User: The target is large ribosomal subunit protein uL29 from Pseudomonadota: MKAEELRKKNSKELQQELDELLKEQFKLRMQKGSGQMSNPARFKTVRRDIARIKTIMTEMGNKA

The starting antibody Fv, numbered sequentially along each chain: VH: QVQLVQSGAEVKKPGSSVKVSCKASGGNFNIPDISWVRQAPGQGLEWMGGIDLFFERLNYAQKFQGRVTITADESTSTAYMELSSLRSEDTAVYYCARDDYDYFFLGAFAVWGQGTMVTVSS VL: QSVLTQPPSVSGAPGQRVTISCTGGNSNIGGLGRVHWYQQLPGAAPKLLIYGNDKRPSGVPDRFSGSQSGTSASLAITGLQADDEADYYCQSYDISLSVHFFGGGTQLTVL

Backbone model:
């Protein structure tokens, strides 16, 4: 999901998106650590999306 | 169920370092996910450092930045916390803690070691 | 001088209801909107009591409940029992600093 689309979301929507991505990241980290690689492209995409949401939520907190 | 067993109590002189170990057994877990929390006598809980909730990297509380080092040995399922330049105010119980799979992504600490008393006195 | 502020103590009689507040800011409680609570019995390690504002781990009775609104959270204990006498801590991740904070702790006395 692009940063532009994420910036249109309110705080609660961003928290929900982040919860799902953090769940997926944890699952992917467990798979990577055990050598059970399944989707390296998805791992990269999840990490990127988490970073974008963190940046946007930090900006929202600073403006409040 | 994951269990965390810590090394025994230590008495240290000011200016020295201490390295506390935390051995994990049971369940599935990732050693870098171990966080360290301390509690001075009669005081509250204080988070010292651990892996970032968002990224696979270590973060430290600003108070401890530069004095604390968290490491791990995956072959022995053991995490370590080293605190240098010890002062009397570093006298505390040091806990290792982590979430198991169900709670980690929320940033909660579901499993705790028994604690390690570190006393800093001259 | 904790970033998350709790009352130092609360008390109640057996069978009563008590609440413990936890107040933070926009970058922690008001950021991710998640607060966790711990019970620490005398001489013991902390035990996770409530996670994600209002969820109970297995084995925690439903007389313990939590809530969060804005930059504040609350732990409620109903049907107070003598063995609830302990210290209680809130905890939240701070998204701006990328660290965790614990509240200063609340000593619960059962009269």
């Amino acid at each position: 999901m692009k940063a532009e689309e994420l910036r249109k979301k309110n705080s609660k929507e961003l928290q929900q998106e982040l919860d799902e991505l953090l769940k997926e990241q944890f699952k992917l980290r467990m798979q990577k650590g055990s050598g059970q690689m399944s989707n390296p492209a998805r791992f990269k995409t999840v990490r990127r999306d988490i970073a974008r949401i963190k940046t946007i939520m930090t900006e929202m907190g600073n403006k409040a | 169920q994951v269990q965390l067993v810590q090394s025994g109590a230590e008495v240290k002189k000011p200016g020295s370092s201490v390295k506390v170990s935390c051995k994990a057994s049971g369940g599935n877990f990732n050693i870098p996910d171990i966080s360290w929390v301390r509690q001075a006598p009669g005081q509250g809980l204080e988070w010292m450092g651990g892996i970032d909730l968002f990224f696979e990297r270590l973060n430290y509380a600003q108070k401890f930045q530069g004095r604390v080092t968290i490491t791990a040995d995956e072959s022995t399922s053991t995490a370590y916390m080293e605190l240098s330049s010890l002062r009397s105010e570093d006298t505390a119980v040091y806990y290792c803690a982590r979430d198991d799979y169900d709670y980690f992504f929320l940033g909660a600490f579901a499993v705790w070691g028994q604690g390690t008393m570190v006393t800093v006195s001259s | 001088q904790s970033v998350l502020t709790q009352p130092p103590s609360v008390s109640g009689a057996p069978g009563q209801r008590v609440t413990i507040s936890c107040t933070g800011g926009n970058s922690n409680i008001g950021g991710l909107g998640r607060v966790h609570w711990y019970q620490q019995l005398p001489g013991a390690a902390p035990k996770l009591l409530i996670y994600g504002n209002d969820k109970r781990p297995s084995g925690v009775p439903d007389r313990f409940s939590g809530s969060q609104s804005g930059t504040s959270a609350s732990l409620a204990i109903t049907g107070l029992q003598a063995d609830d006498e302990a210290d209680y801590y809130c905890q939240s991740y701070d998204i701006s600093l990328s660290v965790h904070f614990f509240g200063g702790g609340t000593q619960l006395t059962v009269l």

Advisor: All structures and binding outcomes here are computed predictions, not measurements.

User: The first design combines heavy D33G with light L32F/Y93I/S98R. Heavy D33 forms a salt bridge with target R29. Light L32 rests on target M57, while Y93 grazes target K54 and S98 hydrogen-bonds to it. How does it fare?

Advisor: It ranks far worse, so the start remains the running best. No reliable pose emerges. Losing the salt bridge or placing arginine beside target K54 could each hurt, but the edits cannot be separated.

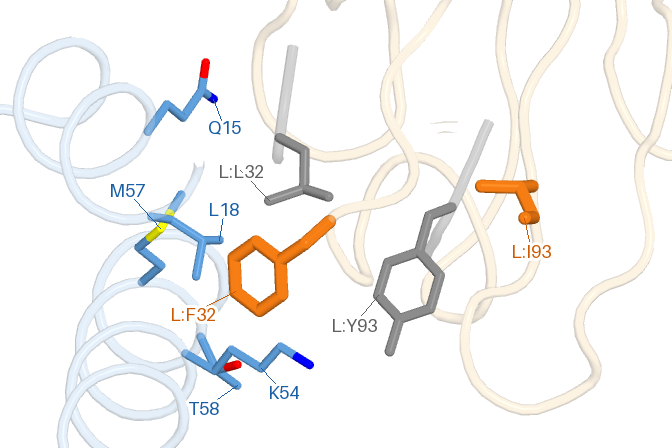
Light L32F/Y93I near target L18, K54 and M57, with old side chains gray, new ones orange and target residues blue. Here and below, any dashes link polar atoms that lie close in one sampled model; only those that persist from model to model count as bonds in the text.

User: What about heavy F54L with light G31A? Heavy F54 lies against target L18, I50 and K54, and the light G31 backbone hydrogen-bonds to target Q15.

Advisor: This ranks better and becomes the running best. Heavy L54 keeps those contacts, adds target L22 and makes a backbone hydrogen bond to Q25. Light A31 retains its bond, heavy F55 gains target I50, and light N26 bonds to the target G61 backbone. Leucine may fit this hydrophobic patch more closely than a ring, though alanine could also contribute.

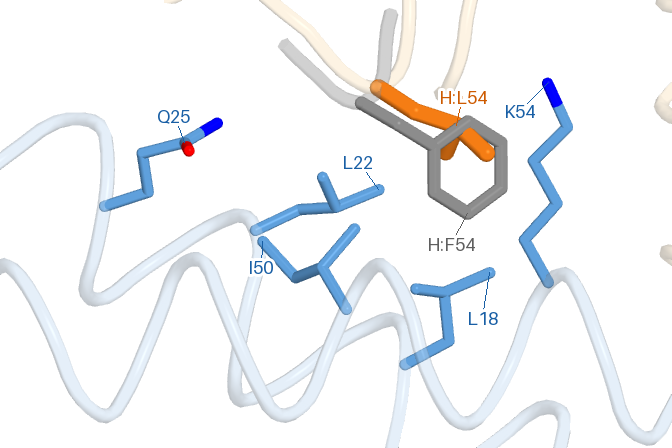
Heavy F54L among target L18, L22, Q25, I50 and K54.

User: Next is heavy L106H with light A31G. Heavy L106 just reaches target D19, and light A31 has the backbone bond to Q15.

Advisor: The pair ranks far worse and is dropped. Histidine finds no stable contact, glycine keeps the bond, and light L32 moves from target M57 to L18. A more flexible light loop or the loss of leucine might be responsible.

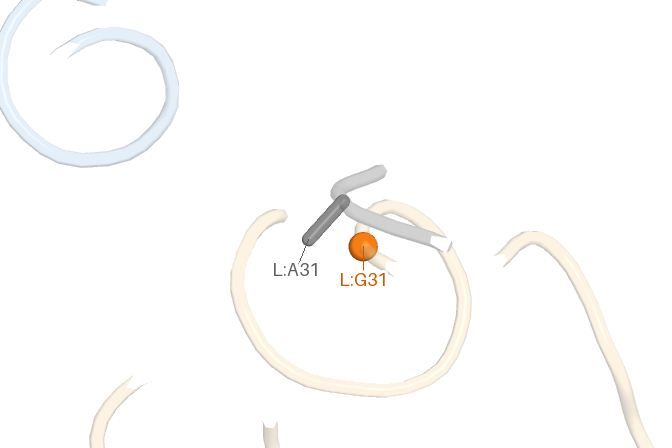
Light A31G, with no target residue close enough to be drawn.

User: And heavy E56D/D102N/F104Y with light L32Y? Heavy E56 touches target Q25 and salt-bridges to R29, D102 has no steady partner, and F104 sits on target F26. Light L32 meets target M57.

Advisor: It ranks better, and these edits all join the running best. Light Y32 covers target L18, D19 and L22 and hydrogen-bonds to D19, while heavy Y104 spans target L22, K23 and F26. Heavy L53, heavy L106 and light R34 gain contacts with target L22, D19 and Q15, respectively. Heavy D56 gives up the salt bridge and only grazes target R47, N102 stays uninvolved, and light N26 loses its bond. The tyrosines plausibly help by matching a partly hydrophobic, partly charged helix face, but neither is tested alone.

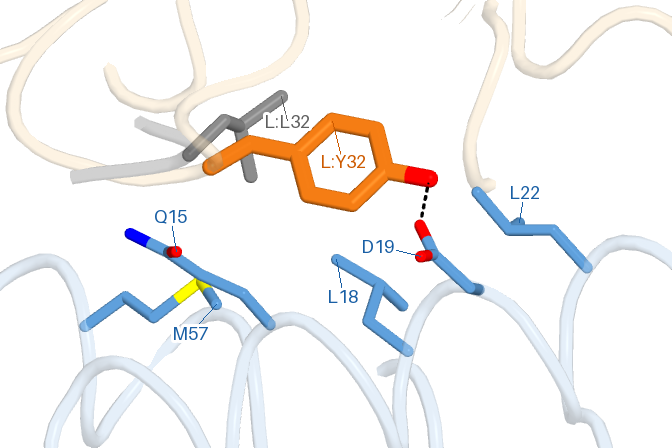
Light L32Y beside target L18, D19, L22 and M57.

User: How about heavy R98I with light G33N? The old residues make only glancing contact, with target F26 and Q15 respectively.

Advisor: Far worse in rank, with no dependable pose, so the running best stands. Such faint contacts explain little. Both residues may instead support their loops, since glycine permits unusual backbone turns and arginine often braces the base of CDR-H3.

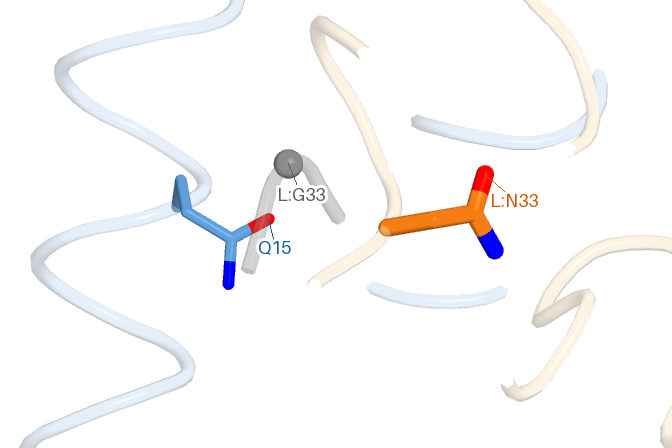
Light G33N near target Q15.

User: Take heavy N30R/L53Q with light G33I/I95E. Heavy N30 brushes target R29 and M30, and L53 leans on target L22. Light G33 skims target Q15, and I95 lies against K54 and M57.

Advisor: This ranks far worse and is set aside. The binder cannot be placed with confidence. Making two hydrophobic contact residues polar is a possible cause, as is replacing the glycine.

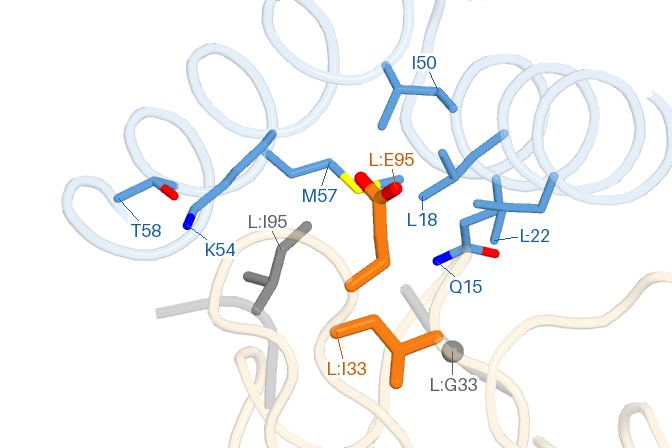
Light I95E/G33I laid onto the earlier pose, near target Q15, K54 and M57.

User: What happens with heavy L54A and light Y32R? Heavy L54 contacts target L18, L22, I50 and K54 and bonds to Q25. Light Y32 covers target L18, D19 and L22, bonding to D19.

Advisor: The design ranks far worse, lacks a credible pose and is discarded. Alanine probably leaves a gap, and arginine, though it could pair with target D19, may cover the leucines poorly.

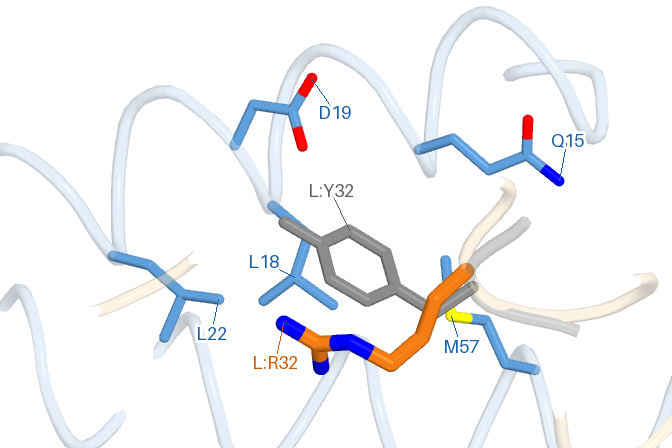
Light Y32R laid onto the earlier pose, beside target L18, D19 and L22.

User: Suppose light Y32R comes with light S98W, which replaces the serine bonded to target K54?

Advisor: That also ranks far worse, with no trustworthy pose, and is not kept. Heavy L54 is intact here, so suspicion falls on the shared Y32R, although a bulky tryptophan could be disruptive by itself.

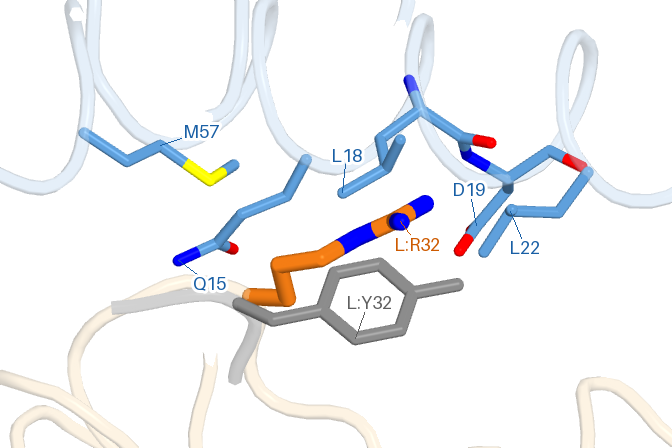
Light Y32R overlaid on the earlier pose, near target Q15, D19 and L22.

User: Now heavy R98W with light A31Y. Heavy R98 grazes target F26, and light A31 bonds through its backbone to target Q15.

Advisor: They rank far worse, leaving the running best unchanged. Light Y31 reaches target S11, M60 and G61 instead, and heavy W98 has no lasting contact. Despite smaller gains elsewhere, heavy Y104 loses target L22, K23 and F26. The larger residues appear to disturb the central packing.

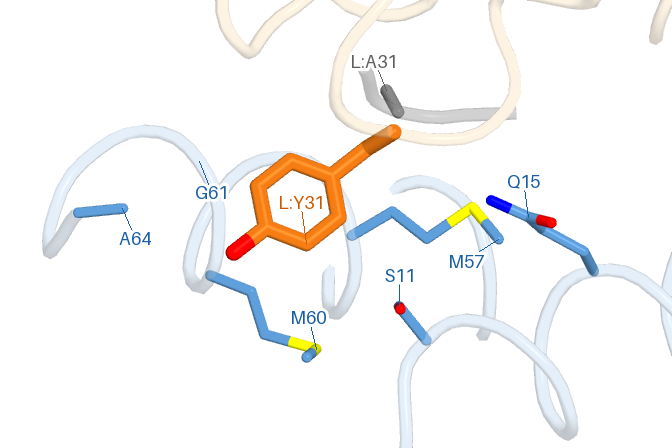
Light A31Y near target S11, Q15, M60 and G61.

User: What of heavy D33S/Y104F with light Y32I/G33A? Heavy D33 pairs with target R29, and Y104 spans target L22, K23 and F26. Light Y32 bonds to target D19, and G33 skims Q15.

Advisor: With no convincing pose, it ranks far worse and is dropped. A salt bridge, both newly added tyrosines and the glycine go at once, so the cause is unresolved.

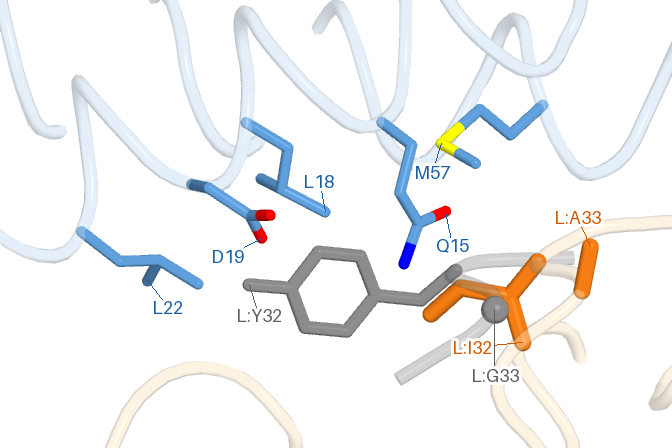
Light Y32I/G33A near target Q15, L18, D19 and L22.

User: And heavy Y103W with light S96T? The old residues lightly touch target F26 and T58, respectively.

Advisor: This ranks far worse and is not adopted. The pose shifts, with heavy W103 taking up target L22, K23 and F26 while Y104 loses L22 and F26. Heavy L53 also leaves target L22, and light T96 has no steady partner. Tryptophan seems to compete with its neighbor for the same surface.

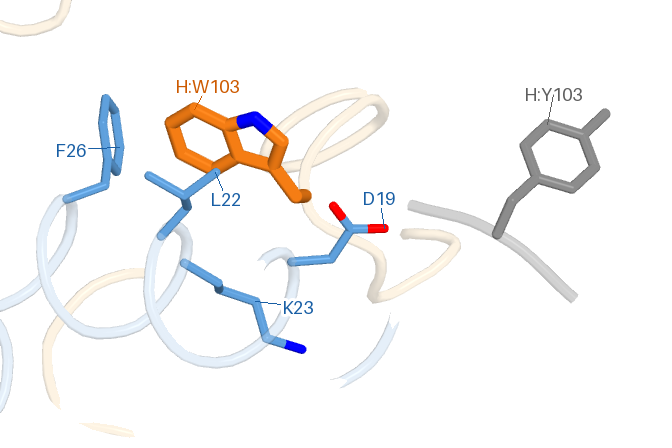
Heavy Y103W near target L22, K23 and F26, with the old binder laid onto the new pose.

User: Consider heavy L54I with light S96R. Heavy L54 sits among target L18, L22, I50 and K54 with its bond to Q25, and light S96 grazes target T58.

Advisor: The running best holds, as this ranks far worse. Light R96 settles against target T58, but heavy I54 lacks the L22 contact and Q25 bond. Heavy L53 and Y104 also lose target L22, and F55 loses I50. Isoleucine branches nearer the backbone and may fit less well, though arginine could share the blame.

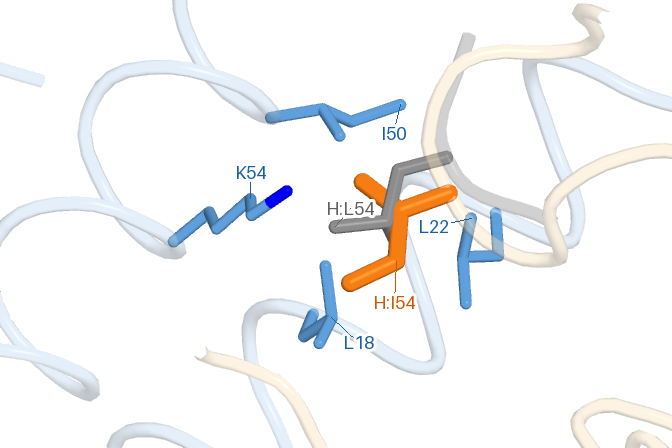
Heavy L54I among target L18, L22, I50 and K54.

User: How do heavy D100E and light G33L do? Heavy D100 just reaches target F26, and light G33 just reaches target Q15.

Advisor: They rank far worse, give no reliable pose and are dropped. Every replacement of light G33 so far coincides with an uncertain pose, suggesting that the loop needs glycine, although other edits always accompany it.

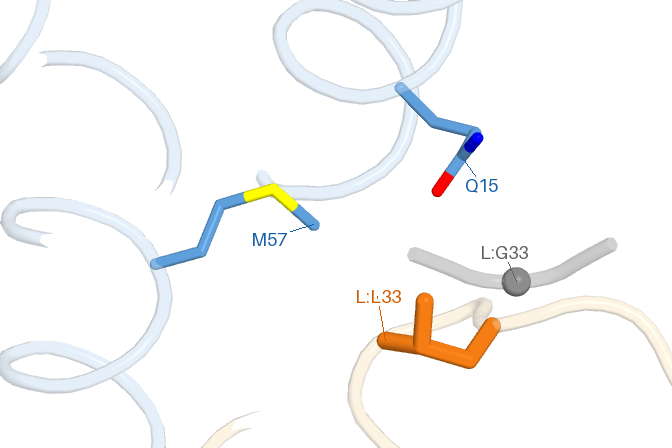
Light G33L near target Q15 and M57.

User: What about heavy D33Y/F55M? D33 makes the salt bridge to target R29, and F55 rests on target I50, A51 and K54.

Advisor: It ranks far worse and is left behind, without a believable pose. Tyrosine cannot supply the negative charge facing target R29, and flexible methionine may be a poor substitute for a flat ring.

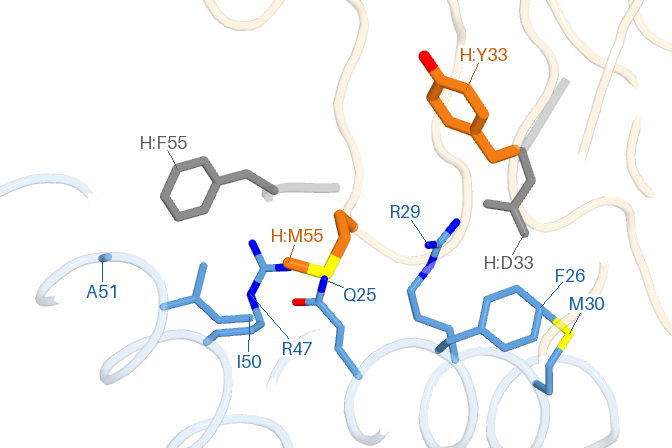
Heavy F55M/D33Y laid onto the earlier pose, near target R29, I50 and A51.

User: Then heavy R98W with light S98V? The arginine brushes target F26, and the serine hydrogen-bonds to target K54.

Advisor: The ranking is far worse, so neither carries forward. Valine cannot make that bond and only skims K54, while tryptophan has no steady contact. Heavy D56 gains target R29 and Y101 gains F26, but Y104 loses L22 and F26. That loss appears in both R98W designs, hinting that the arginine helps position CDR-H3.

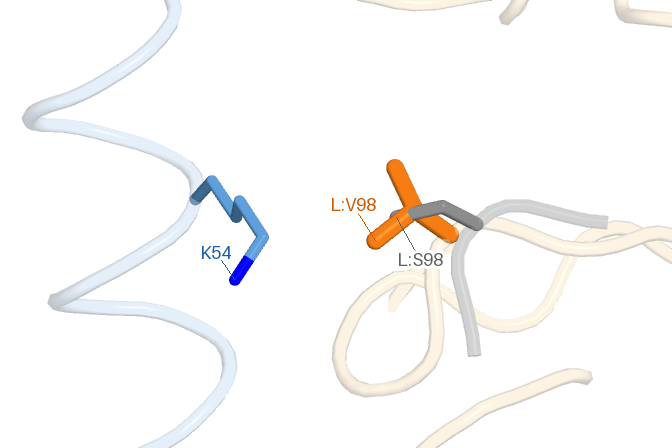
Light S98V beside target K54.

User: Next comes heavy F55I/Y103I/Y104F with light Y32G. Heavy F55 meets target I50, A51 and K54, Y103 grazes F26, and Y104 spans L22, K23 and F26. Light Y32 covers target L18, D19 and L22.

Advisor: This ranks far worse and is discarded, with its pose uncertain. Stripping away so much aromatic surface probably leaves too little to seat the binder.

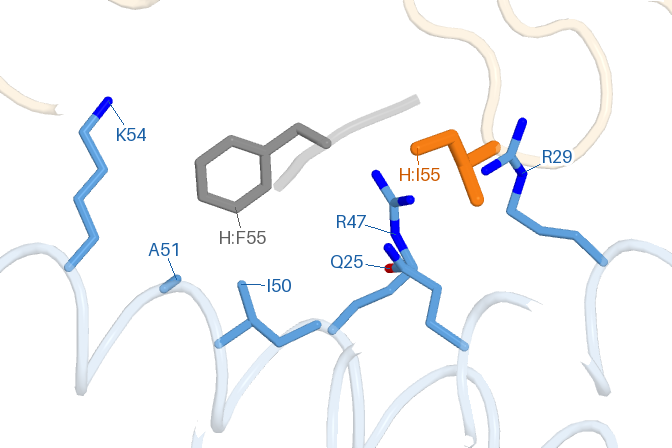
Heavy F55I laid onto the earlier pose, near target I50, A51 and K54.

User: And heavy D33G/L53F/Y101R with light N26G? Heavy D33 pairs with target R29, L53 touches L22, and Y101 touches M30. Light N26 skims target G61 and A64.

Advisor: It ranks far worse with no dependable pose, and the running best stays. Removing an acid and adding arginine near target R29 may be electrostatically unfavorable. Every design replacing heavy D33 lacks a reliable pose, though none isolates that edit.

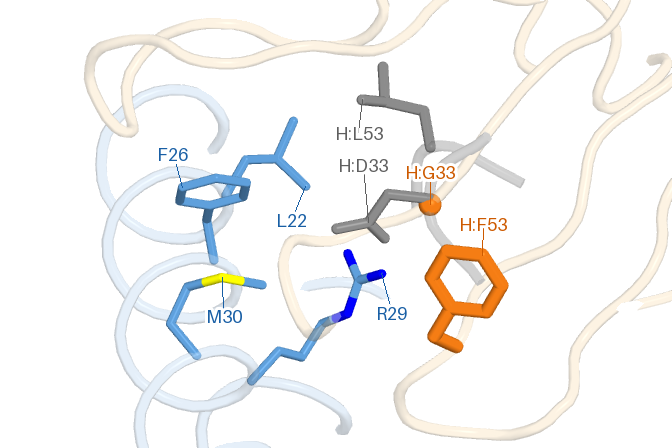
Heavy L53F/D33G laid onto the earlier pose, near target L22, F26, R29 and M30.

User: What about heavy N30F/F55I/Y103I with light Y32L? Heavy N30 brushes target R29 and M30, F55 meets I50, A51 and K54, and Y103 grazes F26. Light Y32 covers target L18, D19 and L22, bonding to D19.

Advisor: It ranks far worse and is not kept. Heavy F30 rests on target M30, but I55 retains only target K54, and I103 has no steady contact. Light L32 returns to target M57, without the D19 bond, and heavy L54 loses its bond to Q25. The aliphatic replacements seem unable to cover what the rings did.

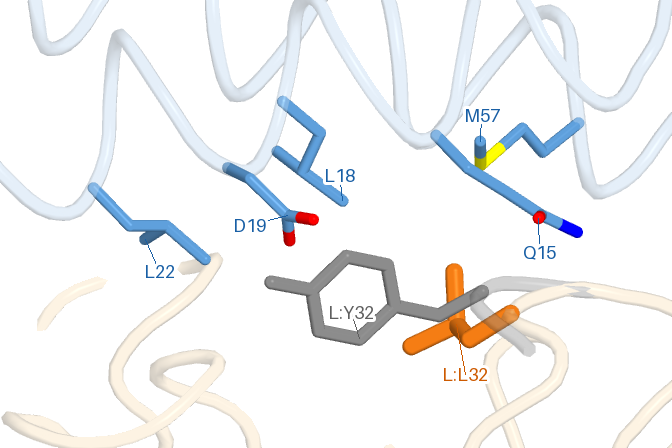
Light Y32L near target L18, D19, L22 and M57.

User: Which design is best overall, and what does this target want?

Advisor: The best carries heavy F54L/E56D/D102N/F104Y and light G31A/L32Y: VH: QVQLVQSGAEVKKPGSSVKVSCKASGGNFNIPDISWVRQAPGQGLEWMGGIDLLFDRLNYAQKFQGRVTITADESTSTAYMELSSLRSEDTAVYYCARDDYNYYFLGAFAVWGQGTMVTVSS VL: QSVLTQPPSVSGAPGQRVTISCTGGNSNIGAYGRVHWYQQLPGAAPKLLIYGNDKRPSGVPDRFSGSQSGTSASLAITGLQADDEADYYCQSYDISLSVHFFGGGTQLTVL

It ranks far better than the start, and its predicted interface is moderately confident.

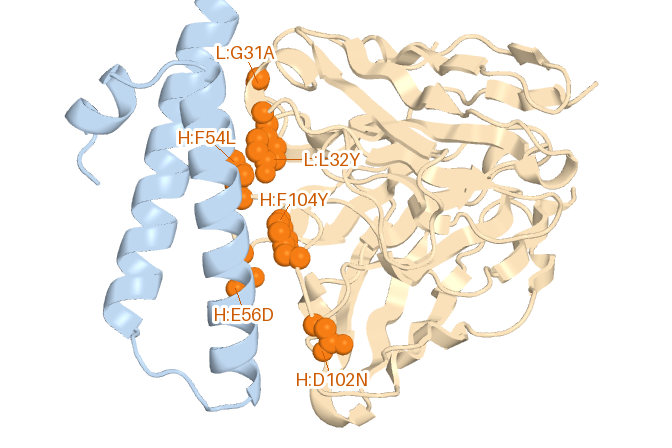
The final complex, with the target pale blue, the binder pale orange and side chains that differ from the start as orange spheres.

The predictions favor hydrophobic coverage of target L18, L22, F26 and I50, using leucines at heavy 53 and 54, phenylalanine at heavy 55 and tyrosine at heavy 104. Tyrosine at light 32 both covers leucines and bonds to target D19. Heavy Y101 against target M30 and light I95 against K54 and M57 extend the packing.

Around this, they favor matched polar partners: heavy D33 for target R29, light R34 for D19, light S98 for K54, and the backbone of a small light 31 for Q15. Heavy R57 lies near the like-charged target K54, but no design tests changing it.

They disfavor replacing light G33 or heavy R98, which may shape the loops, and adding bulk at light 31 or heavy 103. New contacts that displace heavy Y104 also accompany worse rankings. Because every design combines edits, these preferences for individual positions remain inferences.